# Tuning an antibody Fv against a bacterial carrier domain

The starting design is an antibody Fv that sits against helices and a connecting loop of a bacterial carrier domain-containing protein.

Target sequence: MTEQDILTAVQDIFRDNFDDDTLVITRETCADDIEDWDSLEQINLLTAIEKKFNIKFKLSDVRGLKDVGDLLDLVARMV

Starting design: VH: QVQLVQSGAEVKKPGASVKVSCKAFGYTFTKYSIDWVRQAPGQGLEWVGYIRPDSGGTNYAQKFQGRVTMTRDTSISTAYMELSRLRSDDTAVYYCARDSTSHFLDARLDYWGQGTMVTVSS VL: DIQMTQSPSSVSASVGDRVTIACRASQSIGSILNWYQQRPGKAPQLLIYAASTLQSGVPSRFSGSGSGTDFTLTINSLQPEDFATYYCQQFMTSRWTFGGGTKLEIK

This is the structural model for those sequences.
Amino acid sequence: MTEQDILTAVQDIFRDNFDDDTLVITRETCADDIEDWDSLEQINLLTAIEKKFNIKFKLSDVRGLKDVGDLLDLVARMV
Amino acid sequence: QVQLVQSGAEVKKPGASVKVSCKAFGYTFTKYSIDWVRQAPGQGLEWVGYIRPDSGGTNYAQKFQGRVTMTRDTSISTAYMELSRLRSDDTAVYYCARDSTSHFLDARLDYWGQGTMVTVSS
Amino acid sequence: DIQMTQSPSSVSASVGDRVTIACRASQSIGSILNWYQQRPGKAPQLLIYAASTLQSGVPSRFSGSGSGTDFTLTINSLQPEDFATYYCQQFMTSRWTFGGGTKLEIK
């Protein structure tokens, strides 16, 4: 599974969760870039990613994530 | 029996460094993160940071960035916290605690070391 | 960082009393909150996790409730060993924060 394949799937999750089919994410995208991306929505995103990729995040996996790039790297390590 | 055993009390002068150890017993050391939490006399709990023993990866609270280093030795199941450029307000009991292996929505510090008193005085 | 505010800072109560301790988060944290008990001179001990789930071995007189920003720890029928300081702690973000603590004292 390439990084681009993971990015495409994660972007679809972001679009669904924020109800915005035009949303574009990059490795540098962070919570400040998306108004509705608060801590609760981050939990919803992580849960949806777990379901999509059939993975389970421990606390240590998700602590300190700063941007989408960190998230993509995490998913890539677990698939 | 899960147990975390910490090194003994330390007395330091301002400007020095201290290194506290935390030896784990009764579980697979590399499966669980170790968090460090401190408590100044008469004060509440303050999170310092964590280390992942499997990778050595760390994350530190903002106020300790640049002064704290967390390491581990997996061959002896021991985590370490080193705090440099000590000042009097670093006087506290320093605890290590195991974070559970549960899902991130159920995370908790389920076992704690006995604490290490670090006193910084001139 | 998410600020955790506990109230009251201390409470006096008698054995057998019912006590309620409050914790408020500066933003919504769902149910992503733990409670710890610290007896004098001892390390903290996990009491409740995920707002309402009792840790193994914790007596049923302890209960947790709440979601969002407002959380409550309740102790029914206080016992002598329950006189301690209680801390809430959020784990919504990677940088954990604790409440300031509530000291429960014998009246």
């Amino acid at each position: 599974m390439t990084e681009q394949d993971i990015l495409t799937a994660v972007q679809d999750i972001f679009r669904d969760n924020f109800d915005d089919d035009t949303l574009v994410i990059t490795r540098e995208t962070c919570a400040d870039d998306i108004e509705d991306w608060d801590s609760l929505e981050q939990i919803n995103l992580l849960t949806a990613i777990e379901k999509k990729f059939n993975i389970k995040f421990k606390l240590s996996d998700v602590r300190g994530l700063k941007d989408v790039g960190d998230l993509l790297d995490l998913v890539a390590r677990m698939v | 029996q899960v147990q975390l055993v910490q090194s003994g009390a330390e007395v330091k002068k301002p400007g020095a460094s201290v290194k506290v150890s935390c030896k784990a017993f009764g579980y697979t050391f590399t499966k669980y993160s170790i968090d460090w939490v401190r408590q100044a006399p008469g004060q509440g709990l303050e999170w310092v940071g964590y280390i992942r023993p499997d990778s050595g990866g760390t994350n530190y609270a903002q106020k300790f960035q640049g002064r704290v280093t967390m390491t581990r030795d997996t061959s002896i199941s021991t985590a370490y916290m080193e705090l440099s450029r000590l000042r009097s307000d670093d006087t506290a009991v320093y605890y290590c605690a195991r974070d559970s292996t549960s899902h991130f929505l159920d995370a908790r510090l389920d076992y704690w070391g006995q604490g290490t008193m670090v006193t910084v005085s001139s | 960082d998410i600020q955790m505010t506990q109230s009251p800072s201390s409470v006096s109560a008698s054995v057998g009393d019912r006590v309620t301790i409050a914790c408020r988060a500066s933003q919504s944290i769902g149910s992503i909150l733990n409670w710890y008990q610290q007896r004098p001179g001892k390390a903290p001990q996990l009491l409740i996790y995920a707002a309402s789930t009792l840790q193994s071995g914790v007596p049923s007189r302890f209960s947790g409730s709440g979601s969002g920003t407002d959380f409550t720890l309740t102790i029914n029928s206080l016992q002598p060993e329950d006189f301690a300081t209680y801390y809430c702690q959020q784990f919504m973000t990677s940088r954990w924060t604790f409440g300031g603590g509530t000291k429960l004292e014998i009246k």

Binder residues carry H: or L: for the heavy or light chain, and unprefixed residues belong to the target. Numbering is sequential along each chain.

CDR-H3 supplies the centre of the interface. H:F104 settles among I43, L46, F57 and V62 and pairs its backbone with F57. Around it, H:H103 hydrogen-bonds to E50, H:L105 rests on I43 and H:A107 meets L59. To one side, R63 lies against H:Y50 and L:W96 and forms a salt bridge with H:D35, while L:M92 covers S39, L40 and I43.

All structures and binding changes here are computational predictions, not experimental observations. Each step mutates the reference, meaning the best design so far, and is judged against it.

## 1. H:S33Q

The CDR-H1 mutation H:S33Q is expected to hurt binding badly. The serine only grazes S60, and the glutamine variant cannot be placed reliably on the target. There may be too little room for a longer side chain, but the contacts do not establish that.

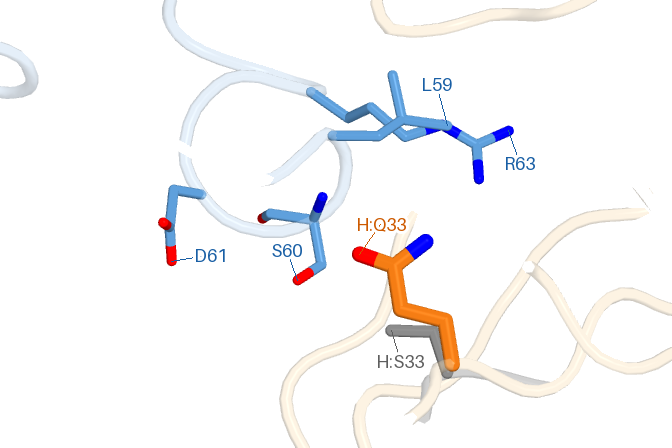
H:S33Q laid onto the earlier pose, with the old side chain gray, the new one orange, and target residues L59, S60, D61 and R63 blue. Each close-up shows one of several predicted models, with close polar atoms joined by dashes; the discussion ignores those that don't recur across predictions.

## 2. L:W96Y

In CDR-L3, L:W96Y is expected to hurt. Tryptophan lies against both L59 and R63, offering a broad face that suits aliphatic and arginine side chains alike. The variant's pose is uncertain, though tyrosine's smaller ring plausibly spans them less well.

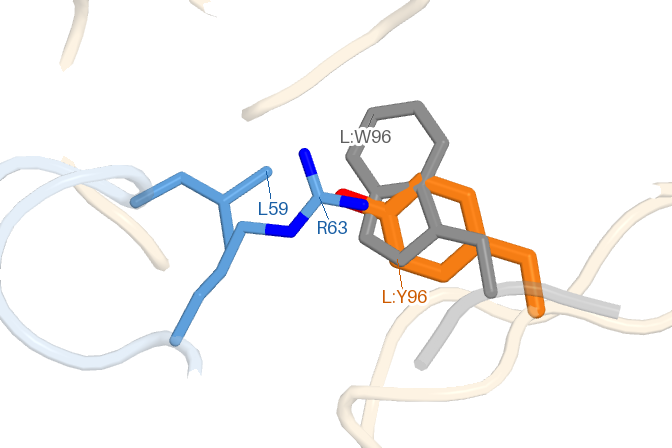
L:W96Y with target residues L59 and R63.

## 3. H:F104M

Putting methionine into CDR-H3 with H:F104M is expected to hurt. The phenylalanine occupies the hydrophobic hollow lined by I43, L46, F57 and V62, and no dependable arrangement emerges for its replacement. Methionine is also greasy, but a flexible chain probably fills this space less well than a rigid ring.

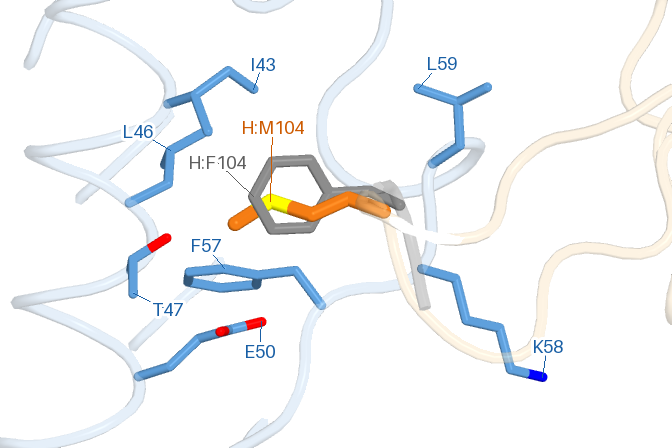
H:F104M among target residues including I43, L46 and F57.

## 4. H:F104V

At the same position, H:F104V is expected to hurt severely. Again the new contacts cannot be read with confidence. Short, branched valine fares worse than methionine, which suggests that the hollow needs reach and volume as well as hydrophobicity. The starting design remains the reference.

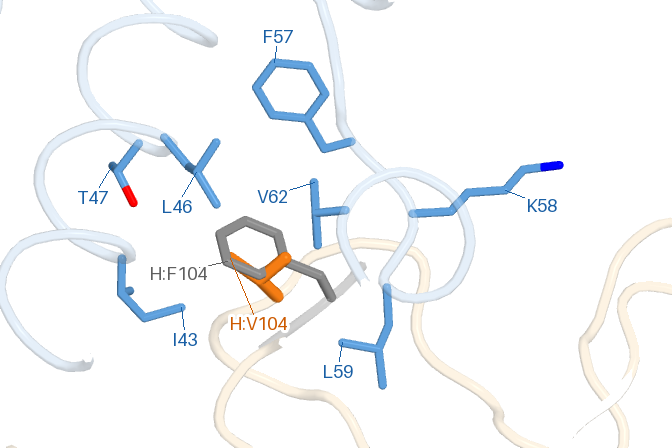
H:F104V among target residues including I43, L46, F57 and V62.

## 5. H:T101N

The CDR-H3 mutation H:T101N is expected to help greatly, and it joins the reference. Threonine merely brushes K58, whereas asparagine hydrogen-bonds to S60. Next door, H:S102 gains a backbone-to-backbone hydrogen bond with L59. The amide reaches farther than threonine's hydroxyl, and by finding a partner it may draw the loop into register with the target's main chain.

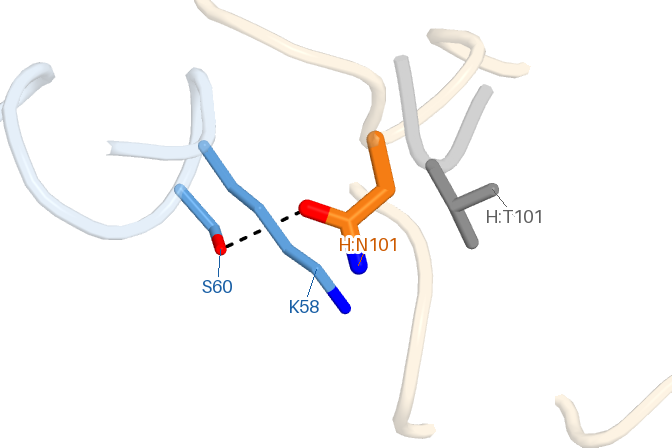
H:T101N with target residues K58 and S60.

## 6. L:F91D

Introducing an acid into CDR-L3 with L:F91D is expected to hurt a great deal. The phenylalanine makes only glancing contact with L59, and the variant has no trustworthy pose. Lost target contact hardly explains this; perhaps the ring supports the surrounding loops, where a sheltered charge would be costly.

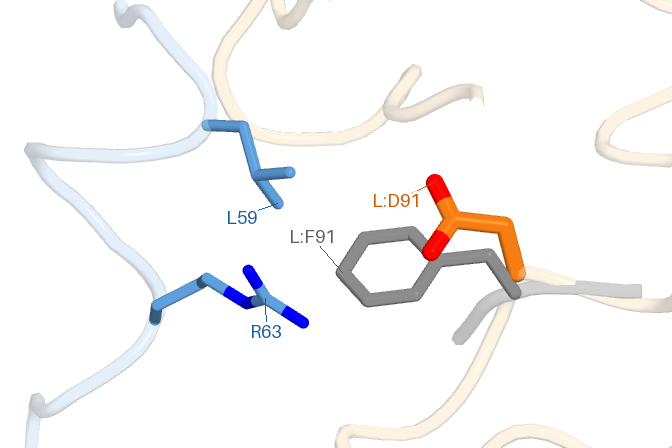
L:F91D laid onto the earlier pose, with target residues L59 and R63.

## 7. H:L105F

Back in CDR-H3, H:L105F is expected to hurt markedly. Leucine and phenylalanine both rest on I43, so the contacts leave the difference unexplained. One possibility is that the larger, flatter ring fits poorly against this helix.

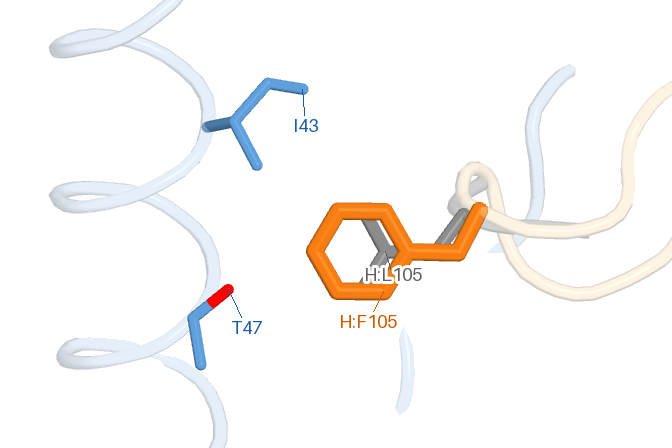
H:L105F with target residues I43 and T47.

## 8. H:Y50W/H:D99E/H:S102E/H:F104R

Together, H:Y50W/H:D99E/H:S102E/H:F104R are expected to hurt. H:W50 still lies against R63. H:E99 keeps the aspartate's salt bridge to R63 but loses its packing with L59, and H:E102 gives up the backbone bond to L59, just skimming K58. H:R104 retains L46, V62 and the F57 backbone bond, while trading packing against I43 and F57 for a hydrogen bond to T47 and a salt bridge with E50.

Elsewhere, H:S33 gains a hydrogen bond to R63 and H:N101 another to the S60 backbone, but H:D35 loses its salt bridge and H:L105 leaves I43. The new polar contacts apparently fail to repay the losses, although no single mutation can be blamed.

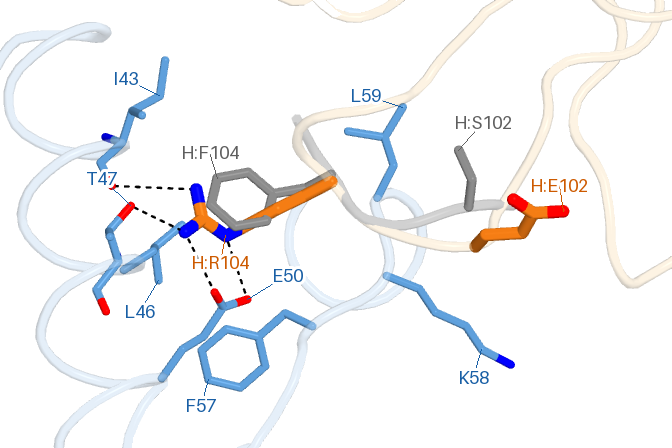
H:F104R and H:S102E with target residues including I43, T47, E50, K58 and L59.

## 9. H:A107L

Enlarging a CDR-H3 side chain with H:A107L is expected to hurt heavily. Alanine's methyl group already meets L59. The variant cannot be positioned with confidence, but a reasonable inference is that leucine crowds a close fit.

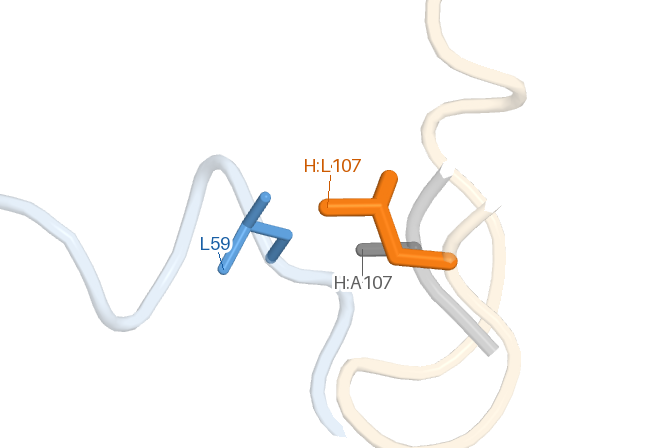
H:A107L with target residue L59.

## 10. L:S94R

The CDR-L3 mutation L:S94R is expected to hurt sharply. In the reference, serine sits at the fringe of R63; where the arginine would settle is unclear. A bulky cation beside the target's own arginine could bring both crowding and repulsion.

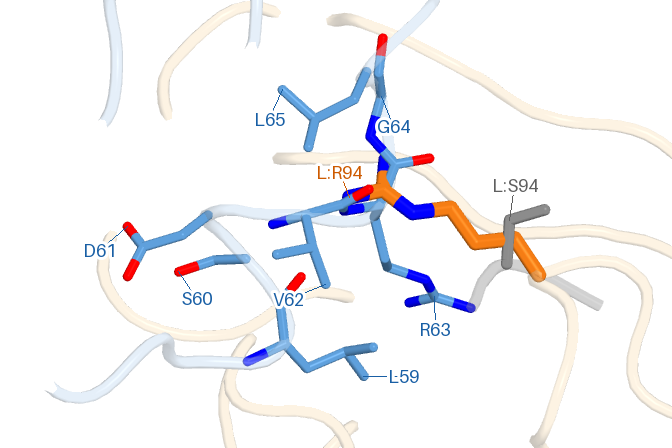
L:S94R laid onto the earlier pose, with target residues L59 through L65.

## 11. H:Y50W/H:N101G/L:M92Y/L:T93S

As a set, H:Y50W/H:N101G/L:M92Y/L:T93S are expected to hurt badly. In the reference, H:Y50 flanks R63, H:N101 bonds to S60, L:M92 covers S39, L40 and I43, and L:T93 has no lasting target contact. The variant yields no reliable complex. Glycine necessarily removes the amide that engages S60, but its share of the damage cannot be separated from the rest.

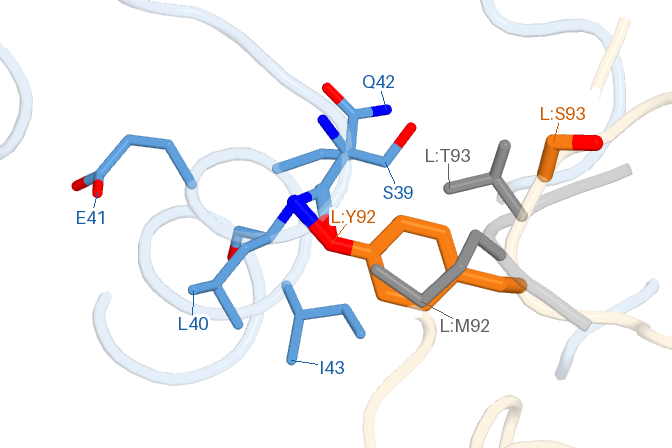
L:M92Y and L:T93S with target residues S39 through I43.

## 12. H:R52Q

In CDR-H2, H:R52Q is expected to help, and it is carried forward alongside H:T101N. Glutamine preserves the arginine's hydrogen bond to the S60 backbone and adds packing against R63. A neutral amide is probably an easier neighbour for this basic patch than another positive charge.

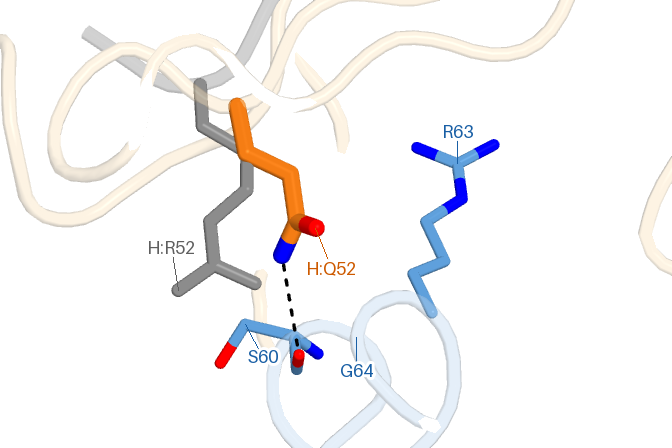
H:R52Q with target residues S60, R63 and G64.

## 13. H:S102Y

Adding a ring to CDR-H3 with H:S102Y is expected to hurt. The backbone bond to L59 survives, but tyrosine gains no contact of its own, and H:Q52 loses its packing against R63. This position seems to work through its main chain, with extra bulk perhaps shifting the fit nearby.

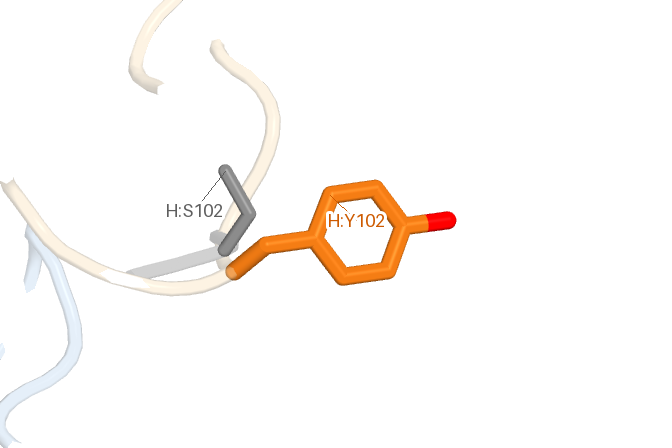
H:S102Y, with no target residue near enough to draw.

## 14. H:Y50W

On its own, the CDR-H2 mutation H:Y50W is expected to hurt severely. In the current reference, tyrosine both lies against R63 and hydrogen-bonds to its backbone. Tryptophan keeps the packing but loses the bond, and H:Q52 also stops packing against R63. Tyrosine's hydroxyl and narrower ring appear better matched to this corner.

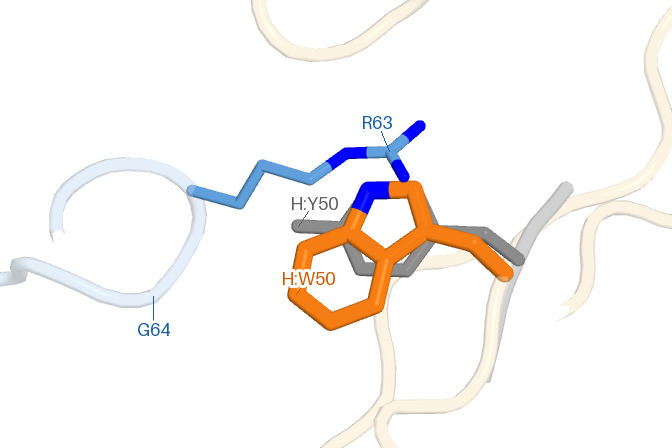
H:Y50W with target residues R63 and G64.

## 15. H:K31D/H:S102A/L:G30N/L:I32L

The combination H:K31D/H:S102A/L:G30N/L:I32L is expected to help, and it becomes the reference. In CDR-L1, L:L32 packs against I43, which isoleucine only grazes in the preceding reference, and L:N30 lightly brushes L40 and I43 where glycine has no steady contact. H:A102 keeps the backbone bond to L59, so that bond does not need serine's hydroxyl. Neither H:K31 nor H:D31 contacts the target consistently, though the charge reversal might act at a distance. Better coverage of I43 is a plausible explanation, but none of these mutations is tested alone.

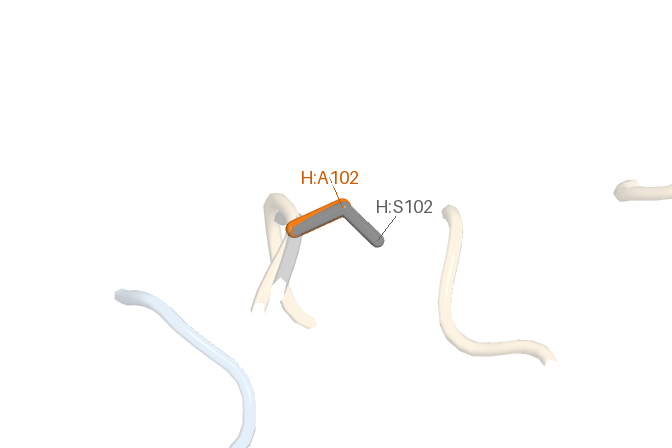
H:S102A, with no target residue near enough to draw.

## The final design

The best design comes from step 15 and carries H:K31D/H:R52Q/H:T101N/H:S102A/L:G30N/L:I32L. Relative to the start, these mutations together are expected to help binding greatly, and the interface is predicted with confidence.

Final design: VH: QVQLVQSGAEVKKPGASVKVSCKAFGYTFTDYSIDWVRQAPGQGLEWVGYIQPDSGGTNYAQKFQGRVTMTRDTSISTAYMELSRLRSDDTAVYYCARDSNAHFLDARLDYWGQGTMVTVSS VL: DIQMTQSPSSVSASVGDRVTIACRASQSINSLLNWYQQRPGKAPQLLIYAASTLQSGVPSRFSGSGSGTDFTLTINSLQPEDFATYYCQQFMTSRWTFGGGTKLEIK

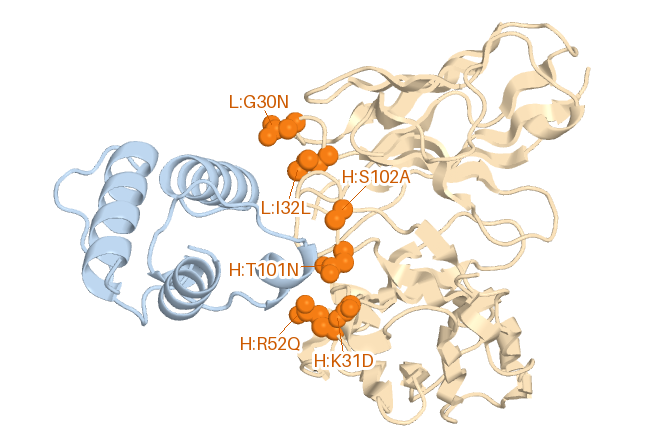
The final complex, with the target pale blue, the binder pale orange, and side chains that differ from the start as orange spheres.

## What this target wants

The predictions favor a large hydrophobic anchor in the hollow formed by I43, L46, F57 and V62, with H:F104 the best of those tried. Around it, H:L105, L:L32 and L:M92 cover I43 with nonaromatic, greasy side chains, while H:H103 engages E50.

Along F57 to S60, they favor backbone pairing from H:F104 and H:A102, with the H:N101 amide bonding to S60. R63 is best accommodated by the acid H:D35, the rings of H:Y50 and L:W96, and neutral H:Q52.

They disfavor shrinking the anchor, exchanging the aromatics around R63, placing positive charge beside it, or replacing L:F91 with an acid. Added bulk also fares poorly at heavy-chain positions 33, 102, 105 and 107, so a small side chain or a light contact should not be taken as a sign of spare room.